A lone phenylalanine sits among the lysines and glutamates on one face of ferrous iron transport protein A. This patch, built mostly from strands, is the target for the antibody Fv that we follow here. Every structure and every rise or fall in binding comes from computation, and none has been checked by experiment.

The target sequence: MKGWKRFQKILTKEPRLFFMEKRMKLTDLRQGEKAKVLSLFGGANFVCKVKNMGITEECFIEVLKNDGRGPLIIKQDGSKIVIGRMMASRIEVEKL

The starting antibody: VH: EVQLQQSGPVLVKPGASVKISCKASGYDFTISGMHWVRQSNGKSLEWIGRILPRNGETSYKHNFKDKASLTVDKSSSTAYMELHSLTSEDSAVYYCARLSLSYWGQGTTLTVSS VL: QAVVTQESALTTSPGETVTLTCRSSTGAVTSNRQANWVQEKPDHLFTGLIAGRTIRMPGVPARFSGSLIGDKAALTITGAQTEDEAIYFCALYQTNTWVFGGGTKLTVL

Co-folded model of the target and the binder:
């Protein structure tokens, strides 16, 4: 009972931090930056396609090219992967 | 720098429950999943489970799903693991770890003694 | 029920190159399986060295590298040093869980 009230107070006190918390996407990374993949935002077909490219939760990647306009080139396990911006914008990452 | 500070050693009797804490600092607690691992008698490591602090989502190894309960308190950047129905086989050092097991707490020794 | 297998012990000398391996009983370590390497030093000091098979963690010396060799994950120490004497665990991500190997005790003489 008391934990519920305390939890509720925390949520109401910090709503702007929750909404303003930056969700970093693969498209936000610059050349040379390394990151861990956190989540894939999409339906089953999107998730399957991304996973077939070797990109899954808990994997790590390095950005080789991102000039803000065309596809990104990333490195994963020594292999280069070309990924379109729309697809990359649905991949949440944690920068190293 | 990332730090994971765990609560102190615990001595309990069989059948008890205990709650181990892991206080995080040096990074945004809500971004990274928190993992729990144990090491028995200085031997192999066992992954217990993980919790995503942002939404509280948990995943457990099959043999721990009824043994462990993972929670977080985002306001204090603290992760918790509650261990239930303890037996002497649960005596081990328990660790929290983040970023796919890259950063580790100092460990919490749990002794379950009859 | 996956079993992750590592060499139980290896001995090397300062300046030598040594490679530790990590194999899964449920198949080859491929691009769809994460492999991490963790070092344990005395008094239960655990440090992540390699994540995602090949990514060296910040602050980890360049002599440590991760790779695939055949169907195994590998940790190579190029130019081993006496302070590298430790136990090295690999962890493989399989079926939404992590499974640790038994650890390799590396002795540097």

HC and LC mark the antibody's heavy and light chains, each numbered sequentially from its first residue. Every step is compared with the parent sequence, the best design up to that point.

## Step 1: HC I31F and LC Y93L

Problem: Up, down or flat: where does predicted binding go with HC I31F and LC Y93L?

Solution: Far down, so the parent sequence stays. In the parent, HC I31 in CDR-H1 rests against target E94, and LC Y93 in CDR-L3 against target E58. The variant cannot be placed reliably on the target, so its contacts are unknown, and neither mutation can be blamed alone.

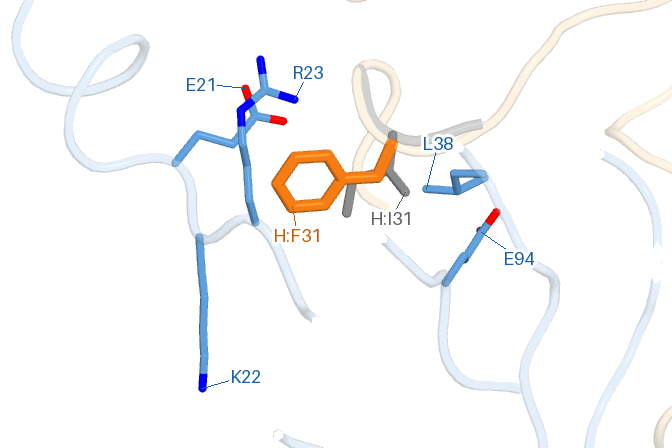
HC I31F overlaid on the parent's pose near target R23, L38 and E94, with the old side chain gray, the new one orange and target residues blue. These views use one predicted model apiece and draw its polar contacts as dashes; the text goes by what most predictions agree on, which may be fewer bonds.

## Step 2: LC A51Y

Problem: Does LC A51Y weaken or strengthen the modelled grip?

Solution: It weakens it greatly and is dropped. LC A51 is a framework residue lying against target F60. No dependable pose emerges with tyrosine, plausibly because its ring cannot fit where a methyl group sits.

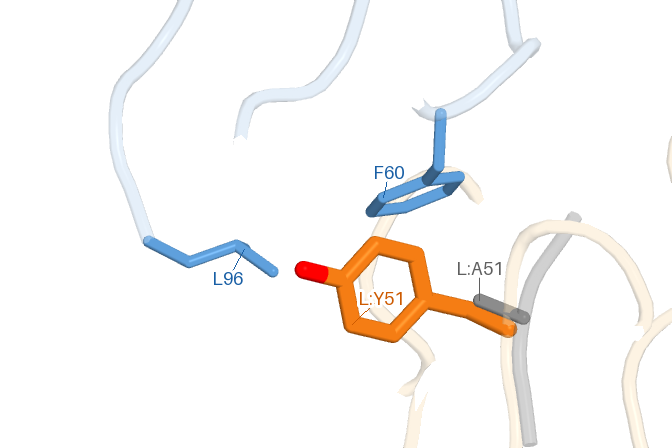
LC A51Y overlaid on the parent's pose, with target F60 and L96.

## Step 3: HC S32A

Problem: Should we expect HC S32A to bind less well than the parent sequence?

Solution: Yes, it is predicted to bind less well, and serine stays. HC S32 in CDR-H1 hydrogen-bonds to target E94. Alanine lacks the hydroxyl, a likely reason for the loss, though the variant's pose is too uncertain to confirm it.

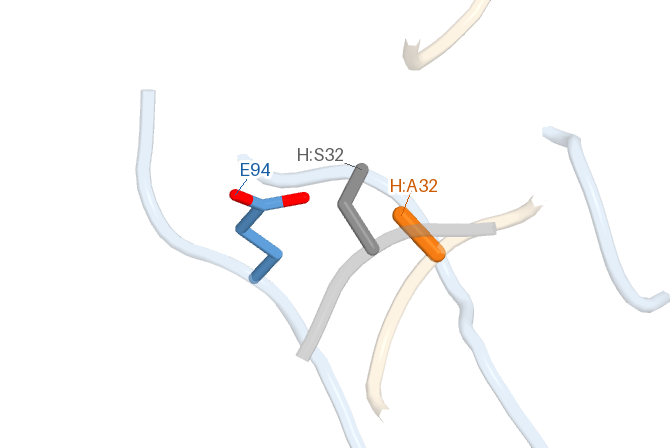
HC S32A beside target E94.

## Step 4: HC I31L

Problem: Is the HC I31L version predicted to be a better binder than the parent sequence?

Solution: Yes, and it becomes the new parent. Leucine keeps the contact with target E94 and also reaches target L38, a natural hydrophobic partner. Elsewhere, LC P58 settles against target L96, LC R56 comes near the similarly charged target K34, and LC Y93 leaves target E58. Moving the side chain's branch point may help the whole interface settle, so the gain need not come from L38 itself.

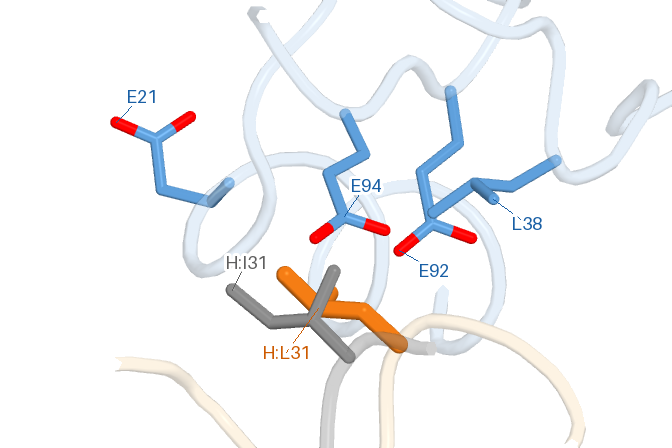
HC I31L with target L38, E92 and E94.

## Step 5: HC S102L

Problem: Is computed binding worse or better with HC S102L?

Solution: Better, and the mutation is carried forward. HC S102 in CDR-H3 has no consistent contact with the target, whereas leucine reaches target F60. Covering an aromatic ring with a nonpolar side chain shields it from water, which probably explains the gain.

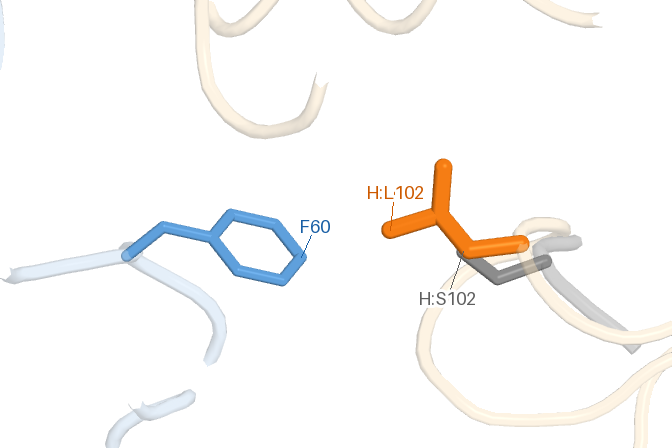
HC S102L beside target F60.

## Step 6: HC S100K and LC G52V

Problem: Do HC S100K and LC G52V send predicted binding up, down or nowhere?

Solution: Sharply down, and both are discarded. In the parent, HC S100 in CDR-H3 hydrogen-bonds to target K36, while LC G52 in CDR-L2 just grazes target F60 and D77. The variant has no trustworthy pose. Lysine could repel target K36 and valine could crowd target F60, but the two effects cannot be separated.

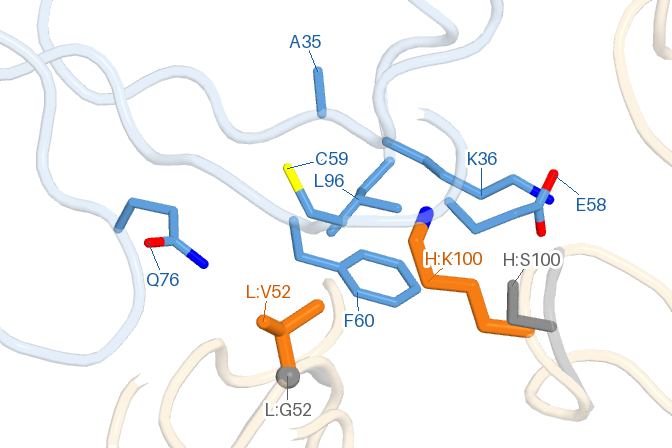
HC S100K and LC G52V overlaid on the parent's pose, with target K36, E58 and F60.

## Step 7: HC S32N

Problem: Does HC S32N loosen or tighten the antibody's modelled hold?

Solution: Neither: the predicted hold is essentially unchanged, so serine stays. Asparagine preserves the hydrogen bond to target E94 and adds one to target K36. A small amide seems an adequate substitute for the hydroxyl, but the added bond brings no evident benefit.

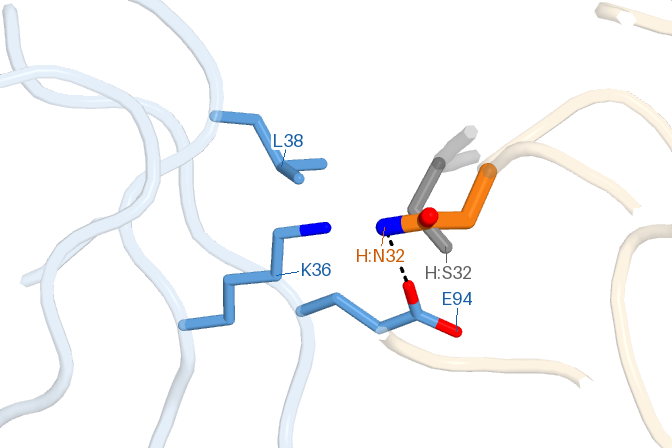
HC S32N with target K36, L38 and E94.

## Step 8: HC R54M

Problem: Is HC R54M predicted to bind less well than the parent sequence?

Solution: No, its predicted binding is comparable, and the parent stands. HC R54 in CDR-H2 forms a salt bridge with target E92 but also sits near the positive target R23. Methionine only brushes R23. Losing an attraction and a repulsion together may roughly cancel out.

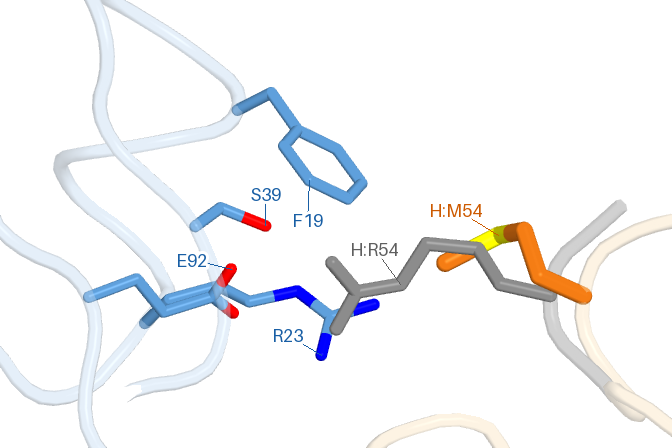
HC R54M with target R23 and E92.

## Step 9: LC I55V

Problem: Is LC I55V expected to make a better binder than the parent sequence?

Solution: No, the two are predicted to be on par, and isoleucine stays. This CDR-L2 position leans on target K34 and F60 with either side chain, so isoleucine's extra carbon appears to add little.

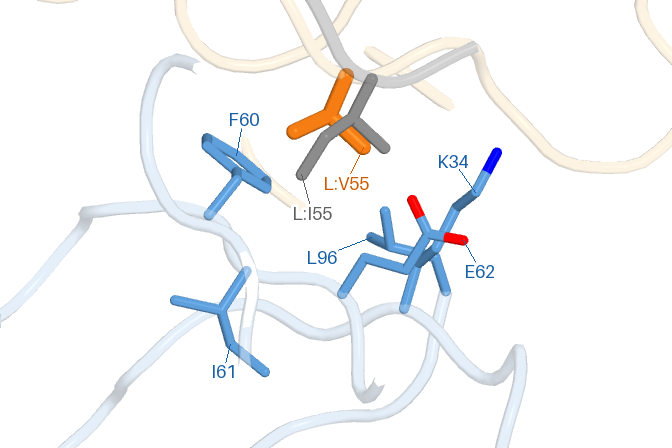
LC I55V with target K34, F60 and I61.

## Step 10: HC L52K and LC Y93L

Problem: Is modelled binding worse or better with HC L52K and LC Y93L?

Solution: Better, and both enter the parent sequence. Neither HC position 52 in CDR-H2 nor LC position 93 touches the target steadily, before or after, so the contacts do not explain the gain or say which mutation supplies it. LC Y93L also appeared in step 1, which casts suspicion on HC I31F there, although the backgrounds differ.

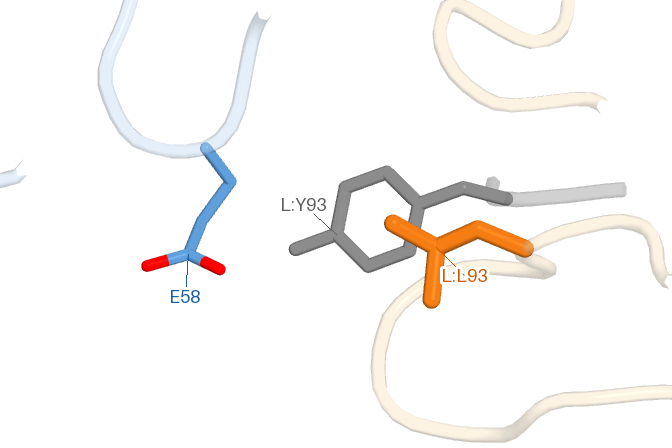
LC Y93L with target E58.

## Step 11: HC S32R

Problem: Up, down or flat: what does HC S32R do to computed binding?

Solution: Down by a wide margin, so it is rejected. Serine's hydrogen bond to target E94 gives way to a salt bridge and packing against the same glutamate. That sounds attractive, but arginine is probably too bulky for a spot that suits serine and asparagine.

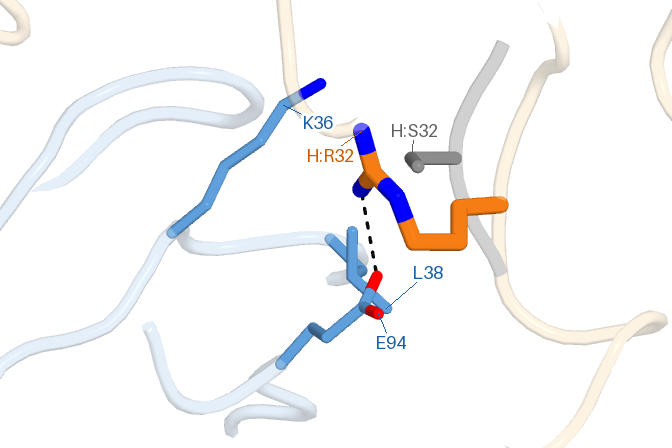
HC S32R with target K36, L38 and E94.

## Step 12: HC S32Q

Problem: Does HC S32Q weaken or strengthen the predicted grip?

Solution: It weakens it, and serine stays. Like serine, glutamine hydrogen-bonds to target E94. It also bonds to target K36 and presses against both, while HC L99 loses its contact with E94. Since the shorter asparagine is tolerated with the same hydrogen-bond partners, the likely trouble is extra length that disturbs a neighbor.

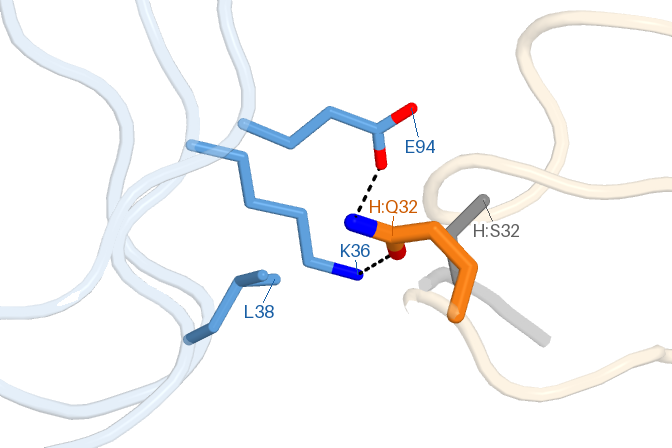
HC S32Q with target K36, L38 and E94.

## Step 13: LC I55L

Problem: Should LC I55L be expected to bind less well than the parent sequence?

Solution: No, similar binding is expected, and the parent is kept. LC I55 by now touches target K34, F60 and I61. Leucine holds on to K34 and F60 but lets go of I61, and LC Q34 slips off target F60. Together with the valine result, this suggests that the exact aliphatic shape matters little here.

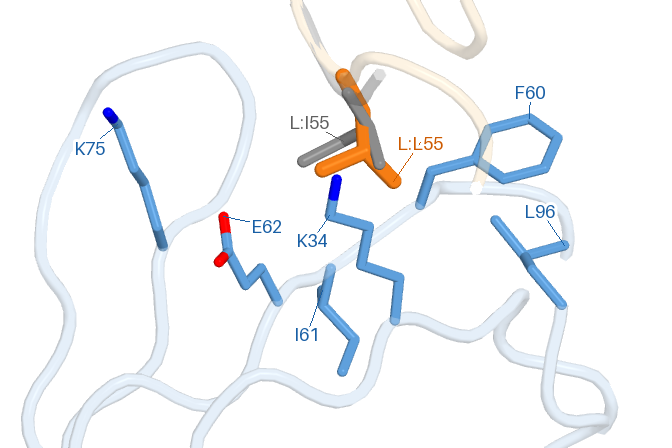
LC I55L with target K34, F60 and I61.

## Step 14: LC R53L

Problem: Is the LC R53L version computed to be a better binder than its parent?

Solution: No, they come out level in the prediction, so arginine stays. LC R53 in CDR-L2 makes a salt bridge with target D77, which leucine hardly reaches, and LC Q34 again loses target F60. The bridge to this target loop seems to be worth little, perhaps because water competes for both charges.

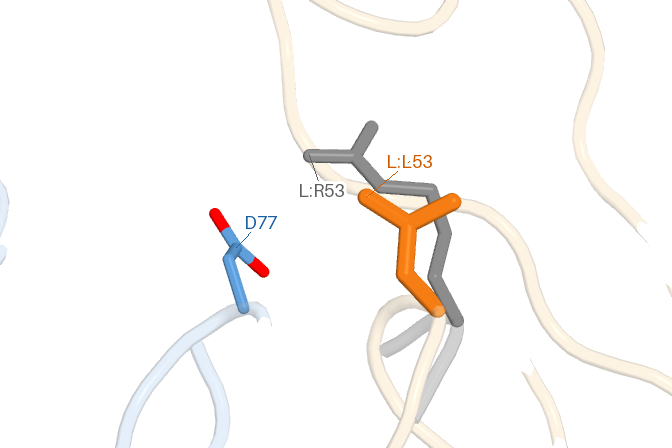
LC R53L beside target D77.

## Step 15: HC Y27H

Problem: Is predicted binding worse or better with HC Y27H?

Solution: Worse, and tyrosine is retained. HC Y27 in CDR-H1 only skims target E94, while histidine sits against it and hydrogen-bonds to the backbone of target K95. These added contacts do not account for the loss. One possibility is that tyrosine helps support the shape of its own loop.

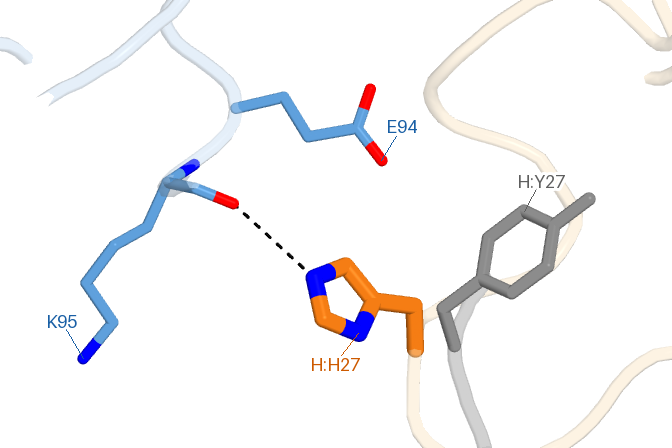
HC Y27H with target E94 and K95.

## Step 16: HC R54W

Problem: Does modelled binding go up, go down or stay flat with HC R54W?

Solution: It goes far down, and the parent stands. Tryptophan gives up the salt bridge to target E92 and lies against target R23 and L38, and the pose shifts. New links join the HC T30 backbone to target R23, HC R50 to target E57, and HC K52 to target S39. Meanwhile HC L31 loses target L38 and E94, and LC Q34 loses target E58. Methionine drops the same bridge without harm, so the ring's bulk is the likelier cause.

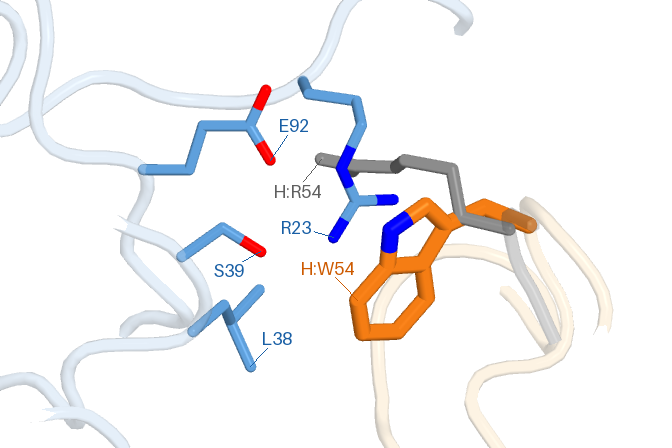
HC R54W with the parent overlaid on the new pose, near target R23, L38, S39 and E92.

## Step 17: LC G52D

Problem: Does LC G52D weaken or strengthen the predicted hold on the target?

Solution: Neither: the computed hold is about the same, and glycine stays. Where glycine only grazes target F60 and D77, aspartate rests on F60 and hydrogen-bonds to its backbone. LC R53 gains packing with target D77 and LC M57 with target L96, while LC Q34 loses target E58. The cost of taking a carboxylate out of water may offset the gains.

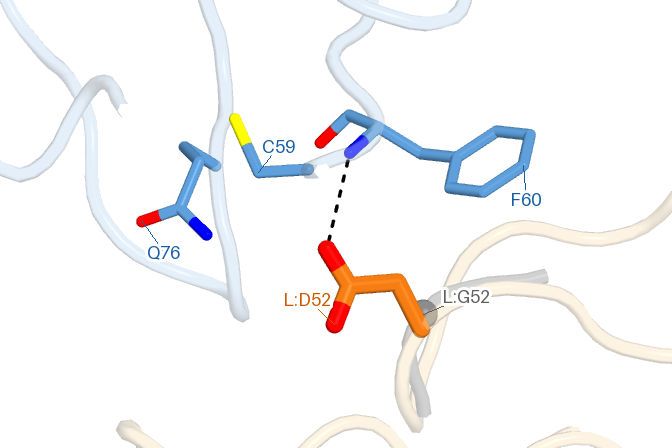
LC G52D with target C59, F60 and Q76.

## Step 18: HC L31N

Problem: Would HC L31N be expected to bind more poorly than the parent sequence?

Solution: No, its computed binding is comparable, and leucine is kept. The packing against target L38 and E94 fades to glancing contact with L38, E92 and E94. HC R54 now rests on target R23 and LC M57 on target L96, which may compensate. Asparagine and leucine branch at the same carbon, so shape may count for more here than hydrophobicity.

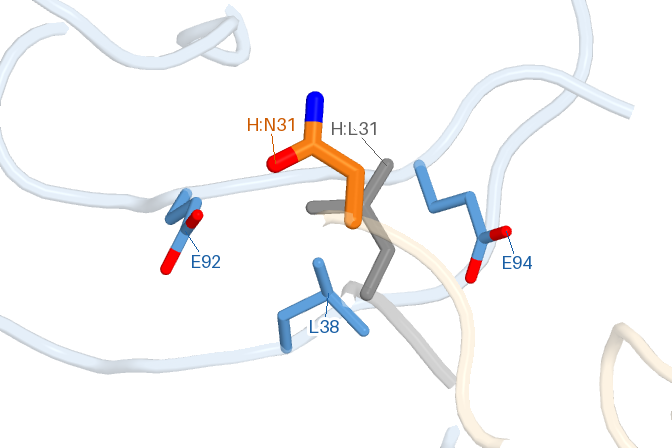
HC L31N with target L38, E92 and E94.

## The final design and what the target wants

The best design carries HC I31L, HC L52K, HC S102L and LC Y93L. It is predicted to bind far better than the starting antibody, with moderate confidence in the modelled interface.

Its sequence: VH: EVQLQQSGPVLVKPGASVKISCKASGYDFTLSGMHWVRQSNGKSLEWIGRIKPRNGETSYKHNFKDKASLTVDKSSSTAYMELHSLTSEDSAVYYCARLSLLYWGQGTTLTVSS VL: QAVVTQESALTTSPGETVTLTCRSSTGAVTSNRQANWVQEKPDHLFTGLIAGRTIRMPGVPARFSGSLIGDKAALTITGAQTEDEAIYFCALLQTNTWVFGGGTKLTVL

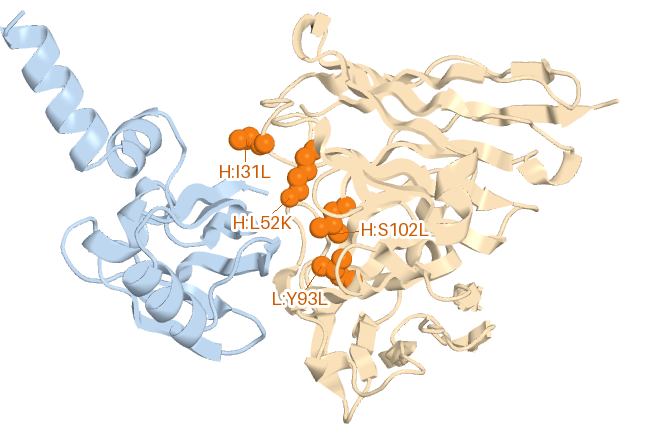
The whole final complex, with the target pale blue, the antibody pale orange and the side chains that differ from the start shown as orange spheres.

The predictions favor a binder organized around target F60 and E94. Around F60 they favor snug, largely nonpolar cover: leucine at HC 102, a small alanine at LC 51, and isoleucine, valine or leucine at LC 55. HC S100 and LC Q34 complete that cover while hydrogen-bonding to target K36 and the target E58 backbone, respectively.

At target E94 they favor a short hydrogen-bond donor at HC 32, either serine or asparagine, with leucine or asparagine beside it at HC 31 and tyrosine kept at HC 27. HC R98 supplies a salt bridge to E94, and HC L99 lies across target K36, E94 and L96, though neither position is varied here. HC L52K and LC Y93L are favored as a pair, for reasons the contacts leave open. The salt bridges from HC R54 and LC R53 appear replaceable.

What the predictions mostly advise against is bulk at close quarters: tyrosine at LC 51, tryptophan at HC 54, and glutamine or arginine at HC 32. They also disfavor removing the donor at HC 32, and pairing HC I31F with LC Y93L or HC S100K with LC G52V. On this surface, a side chain that fits among its neighbors is a better bet than one that simply makes more contacts.